# Nanobody variants against a bacterial SRPBCC family protein

Target, a bacterial SRPBCC family protein: MATRRLRFESYVEVTPTEAWAWVTSMKGISTEMHPYLRMTAPPGVTGIADLAFEPGMPLFRGRLLLGGVLPVGWTDLTLRELEPGRRFVEESPMSAMRQWRHERRIVEAHAGVDIIDQLDFEPRFGGWLTEAFVRRLFEHRHSVLRRALTPSLGGRASREKPA

Starting nanobody, numbered sequentially along the chain: EVQLVESGGGLVQAGESLRLSCAASGSLSSLNVMGWYRQPPGKQREGVAAILADIFSFYAESVKGRFAISKANAKNTVYLQMNSLRPEDTAVYYCKVETLDGDYWGQGTQVTVSS

Folding the sequences together gives this model.
Amino acid sequence: MATRRLRFESYVEVTPTEAWAWVTSMKGISTEMHPYLRMTAPPGVTGIADLAFEPGMPLFRGRLLLGGVLPVGWTDLTLRELEPGRRFVEESPMSAMRQWRHERRIVEAHAGVDIIDQLDFEPRFGGWLTEAFVRRLFEHRHSVLRRALTPSLGGRASREKPA
Amino acid sequence: EVQLVESGGGLVQAGESLRLSCAASGSLSSLNVMGWYRQPPGKQREGVAAILADIFSFYAESVKGRFAISKANAKNTVYLQMNSLRPEDTAVYYCKVETLDGDYWGQGTQVTVSS
């Protein structure tokens, strides 16, 4: 069965530190996935970068809710690699996928950063429809990133890069 | 143990519409995909449209904007509204239900679009 591969990229005008804080926070992750998917986390978990990292050890088990309402399985959220402020690789066992690998990178660009997602996954069922859902989900996630990680008019001056 | 009953195919002229239906009997888990595949003459079966878990609808690029999939809440019945039909839409259309336990196919219904 062939592994499906997808790539997404967005430019956002925030610092690498601001981008990293958002994309690793549970609030940021949940905002990106709403309304397509909801992932639960244990009480007290506010971000994936705040937990003790050991490659291949699950950070926590989350339930997955399609459309925010339909329980469709679980994921053992697991980081394979973590480069704080720059990159993570998630390889998480989950009930709906034979394989799930998600790399997110933050790459400095002129006035901000590029956020790049690379996905490699193998659905347990649904084939082209699971790929279509994942594509729609990540297109949406990148739309949210571009809206959420922009300076407000009042905040833009305070978020410009230091000279 | 899911049985699928399809209806609504036939012969139509280019530009006309047809509506296919597929009733699923038996028990379905909430995580399912209900939808339509088609097999054009001499070609492999291809996906047309589907509903994931009664929440999200997806379409093949070739039918987007012309076909609409919907589901009736009472009886696990899925419909395919096919508008602005073209000769290349000629195919046997199959209802399919996909679950973690397995896939179930309908018998197929012929749709023929004459130019």

All structures and binding effects described here are computed, and however plausible, none has been measured.

## I55->D/S57->D/Y59->D

In the binder's CDR2, I55 rests on target L66 and L70, S57 forms a backbone hydrogen bond to target R136, and Y59 grazes target W128. With aspartate at all three, the candidate is predicted to be a worse binder than the starting baseline. No reliable pose emerges, possibly because clustered negative charges are costly to desolvate beside a nonpolar surface.

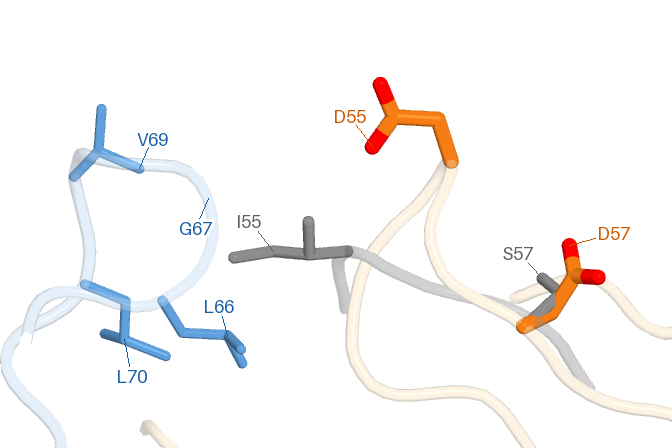
I55->D/S57->D near target L66 and L70, with old side chains gray, new ones orange and target residues blue. These views use one predicted model apiece and draw its polar contacts as dashes; the description keeps to bonds found in a majority of the models.

## S30->G/L100->V

S30 in CDR1 contacts target L70, and L100 in CDR3 lies against target F125. Set against the baseline, the candidate shows inferior predicted binding. Its placement is uncertain. Both changes shorten side chains, which may cost packing.

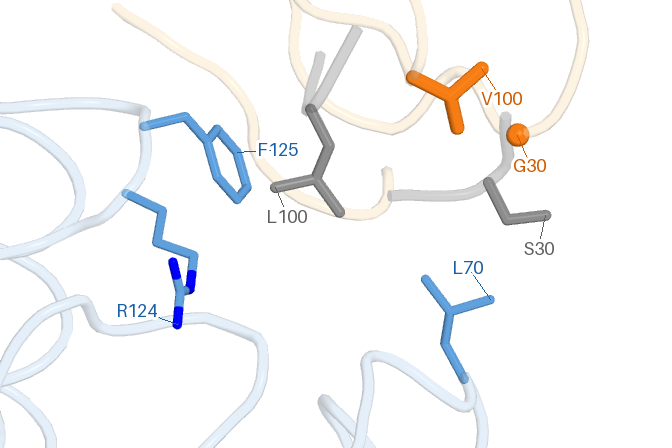
S30->G/L100->V with target L70, R124 and F125.

## L31->I/E98->I

L31 in CDR1 touches target V72 and F125, while E98 in CDR3 hydrogen-bonds to the backbone of target G126. In this model, the changes appear to leave the binder worse at binding, with no dependable pose. Isoleucine cannot make that hydrogen bond, and its branching near the backbone may also fit poorly at 31.

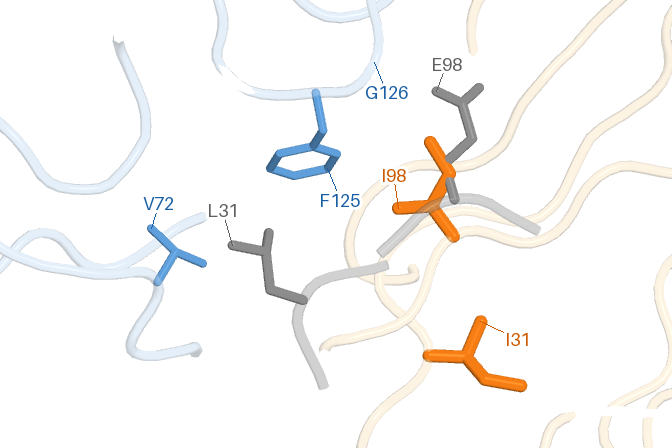
L31->I/E98->I with target V72, F125 and G126.

## L52->Y/A53->I/F58->Y

Within CDR2, L52 meets target L66 and F133, A53 brushes target L66 and L70, and F58 lies along target helix residues L129, A132, F133 and R136. The changes are predicted to weaken the interaction, and the complex is poorly defined. Added bulk or buried tyrosine hydroxyls could be responsible.

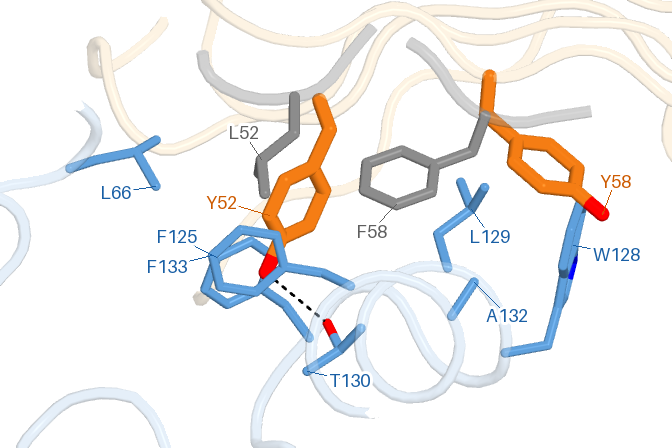
L52->Y/F58->Y with target L66, L129, A132 and F133.

## L31->I/L52->M/L100->I

These three binder leucines, one per CDR, together cover target L66, V72, F125 and F133. Predicted binding after the changes is worse than that of the baseline, and no clear pose results. All three replacements are nonpolar, so side-chain shape probably matters at one or more of these sites.

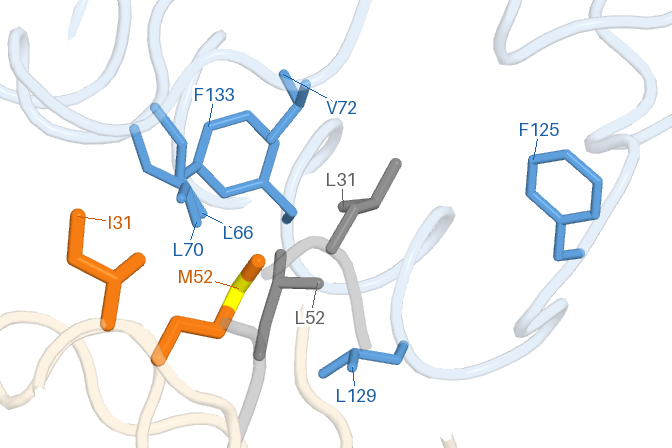
L31->I/L52->M with target L66, V72, F125 and F133.

## S29->P/I55->L

S29 in CDR1 has no persistent target contact, whereas I55 touches target L66 and L70. The candidate outperforms the baseline in predicted binding and replaces it. L55 keeps only the L66 contact, and P29 stays off the target, so the contacts do not explain the gain. Proline may stiffen CDR1.

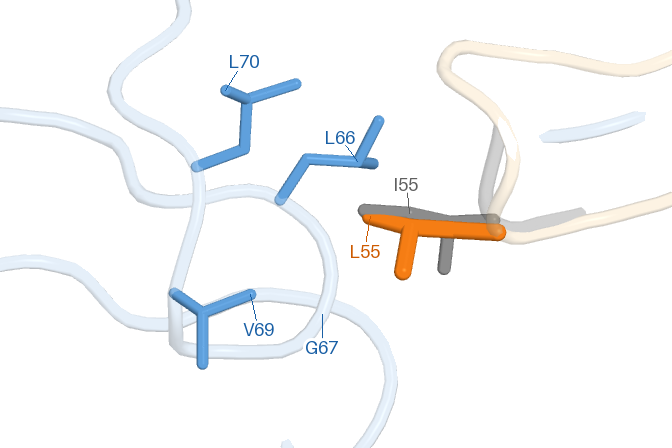
I55->L with target L66, G67, V69 and L70.

## L31->G/L55->N

L31 sits against target V72 and F125, and L55 against target L66. The prediction marks this candidate as a much worse binder and offers no trustworthy pose. Glycine removes a nonpolar contact and loosens CDR1, while asparagine puts an amide beside a leucine. Either could contribute.

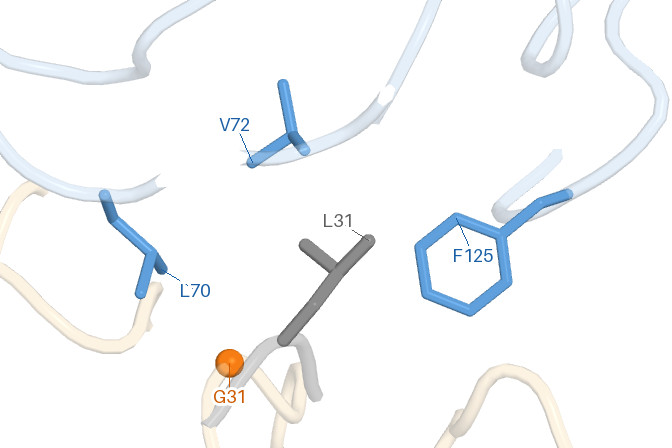
L31->G with target L70, V72 and F125.

## L31->G/F56->R/L100->R

L31 and L100 share target F125, and F56 in CDR2 nestles among target Y36, L66, G67 and F133. Compared with the baseline, modelled binding is far inferior. The binder finds no settled position, plausibly because three hydrophobic contacts give way to a gap and two charges.

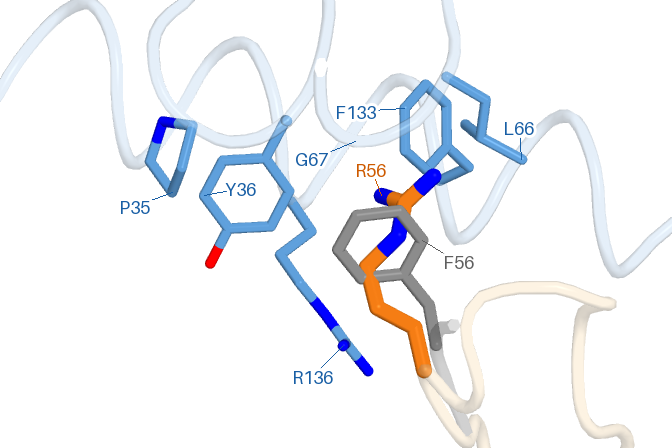
F56->R with target Y36, L66, G67 and F133.

## L55->R/F56->V

L55 touches target L66, and neighboring F56 reaches target Y36, L66, G67 and F133. The model suggests that the changes leave the binder much worse at binding, with its pose unresolved. Valine is probably too small to replace the ring, although the effect cannot be separated from that of arginine.

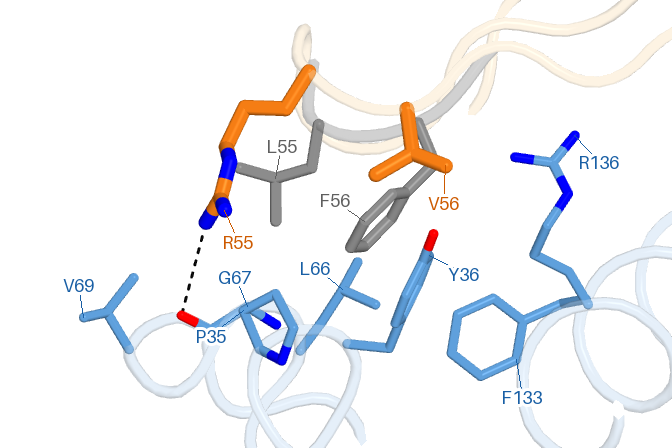
L55->R/F56->V with target P35, Y36, L66 and F133.

## P29->S/V33->I/L55->I

P29 makes no steady contact, V33 in CDR1 rests on target F125 and L129, and L55 on target L66. The changes are predicted to leave the interaction about the same, and the baseline stays. I33 keeps both partners, and I55 regains target L70. This candidate is the starting sequence plus V33->I, so matching the improved baseline hints that the extra carbon at 33 helps.

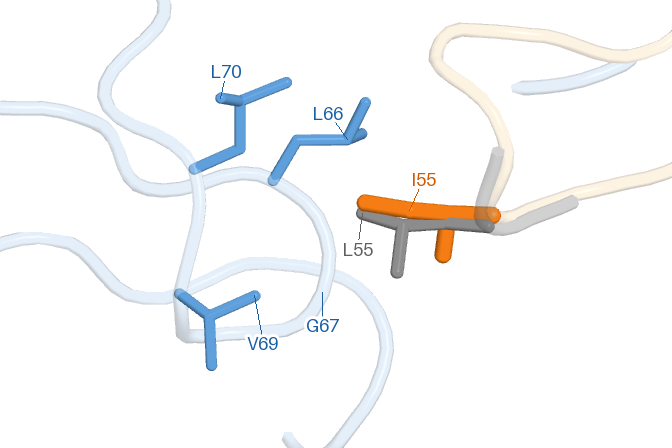
L55->I with target L66, G67, V69 and L70.

## L55->N/S57->F

L55 contacts target L66, and the S57 backbone bonds to target R136. Computed binding after the changes is far worse than that of the baseline, with no credible pose. Asparagine may pack poorly, or a bulky ring at 57 may shift the backbone away from its partner.

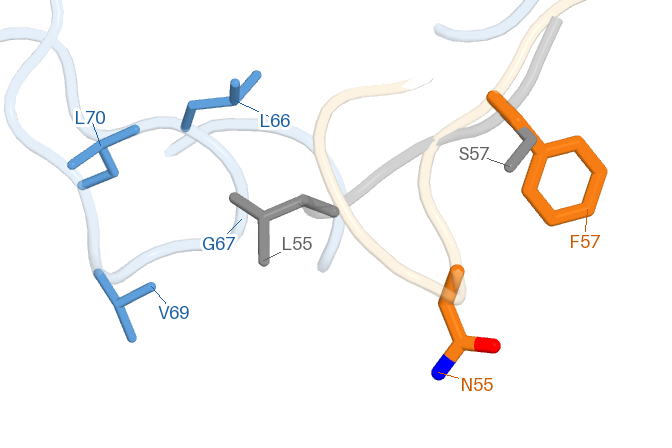
L55->N/S57->F with target L66, G67, V69 and L70.

## A53->R/T99->I/L100->P

A53 lightly touches target L66 and L70. In CDR3, T99 skims target F125 and L100 lies firmly against it. The candidate greatly underperforms the baseline in predicted binding, and its placement is unclear. Arginine may suit the target leucines poorly, and proline may distort CDR3.

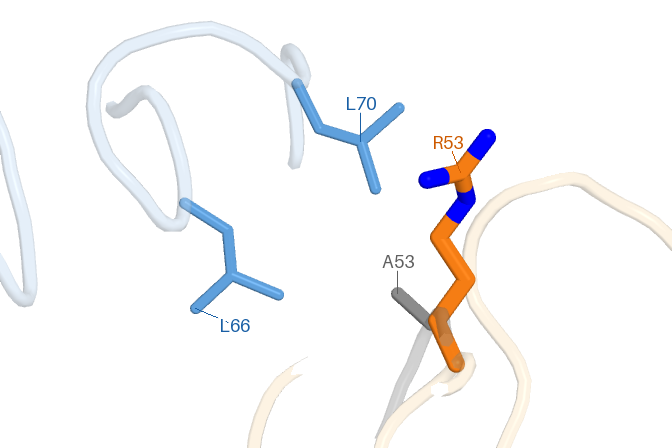
A53->R with target L66 and L70.

## S30->R/V33->I/G102->A

In this baseline, S30 only grazes target L70, V33 contacts target F125 and L129, and G102 in CDR3 has no lasting contact. The candidate is predicted to be a much better binder and becomes the baseline. R30 and the unchanged L31 now both rest on target L70, and I33 retains its partners. Fuller nonpolar packing, including arginine's aliphatic stem, may explain the gain. A102 remains off the target but could steady CDR3.

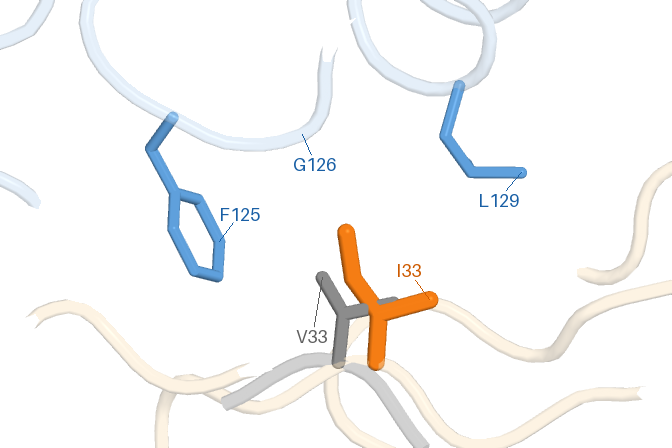
V33->I with target F125, G126 and L129.

## L52->W/F56->I/F58->Y

L52 now contacts target L66, L129 and F133. F56 and F58 also meet target F133, with F56 extending to the Y36 loop and F58 along the helix. Against the baseline, predicted binding proves far inferior, and no firm pose is found. Reshaping all three probably disrupts a closely fitted hydrophobic cluster.

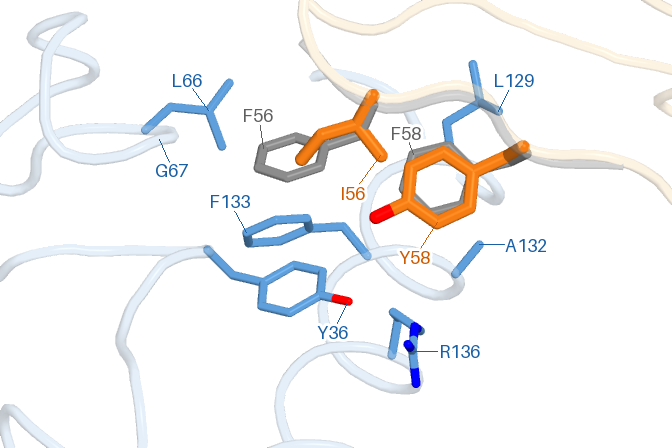
F56->I/F58->Y with target Y36, L66, L129 and F133.

## A53->I/L55->R/E98->Q

A53 makes slight contact with target L66 and L70, L55 rests on target L66, and E98 now only brushes target F125 and G126. In this model, the changes appear to leave the binder better at binding, and all three are carried forward.

I53 packs against both target leucines, R55 and F56 reach target P35, and Q98 has no steady contact. CDR1 also shifts: L31 trades target V72 for V69, R30 leaves target L70, and I33 leaves target F125. I53 may take over the leucine patch and free position 55 for a long, charged residue. Both A53->I and L55->R appeared earlier in weaker candidates, so their value probably depends on the accompanying residues.

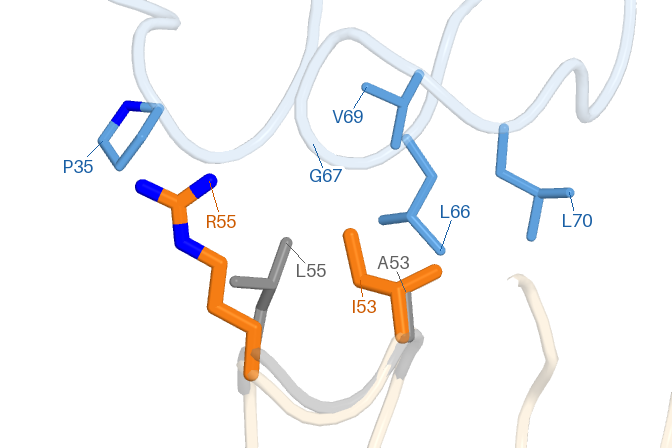
A53->I/L55->R with target P35, L66 and L70.

## I53->N/R55->L/S57->T

I53 covers target L66 and L70, R55 touches target P35, and the S57 backbone bonds to target R136. The changes are predicted to weaken the interaction greatly, leaving no reliable pose. Leucine at 55 served earlier baselines, so a polar amide at 53 or branching at 57 seems the likelier cause.

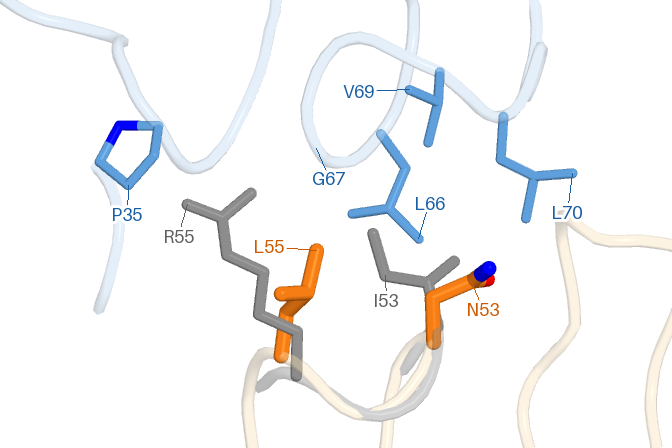
I53->N/R55->L with target P35, L66 and L70.

## Best design and what the target favors

The best design carries S29->P/S30->R/V33->I/A53->I/I55->R/E98->Q/G102->A. Its predicted binding is far better than that of the start, and its interface is modelled with confidence.

Final sequence: EVQLVESGGGLVQAGESLRLSCAASGSLPRLNIMGWYRQPPGKQREGVAAILIDRFSFYAESVKGRFAISKANAKNTVYLQMNSLRPEDTAVYYCKVQTLDADYWGQGTQVTVSS

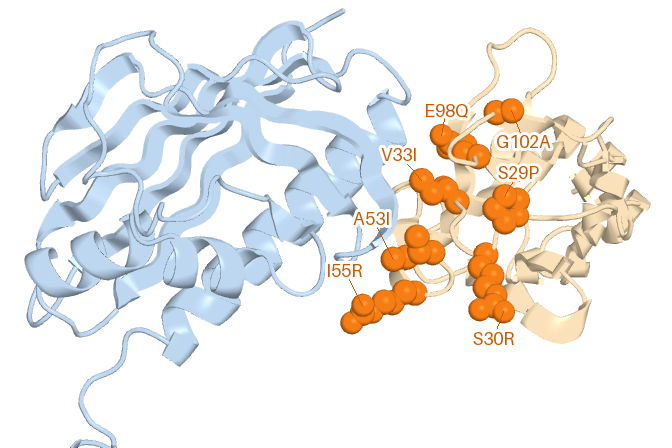
The final complex, with the target pale blue, the binder pale orange and side chains that differ from the start as orange spheres.

The predictions favor a mostly nonpolar binding face centered on CDR2. Binder L52 and F58, supported by A50, cover the target helix around L129 and F133, while F56 reaches the target loops at P35, Y36 and G67. Aliphatic side chains at binder L31, I33, I53 and L100 cover target strand residues L66, V69, L70 and P71. Two hydrogen bonds complete the interface, from binder framework Y37 to target W128 and from the binder S57 backbone to target R136.

Because the changes came in groups, individual preferences remain inferences. The predictions favor keeping leucine at binder positions 31, 52 and 100, phenylalanine at 56 and 58, and serine at 57, since every candidate altering one of them fares worse, even with similar chemistry. Position 55 accepts isoleucine, leucine or, in the final context, arginine, and the original hydrogen bond at 98 appears dispensable. They disfavor glycine in place of contacting side chains, clustered aspartates in CDR2, polar residues at 53 and short polar ones at 55.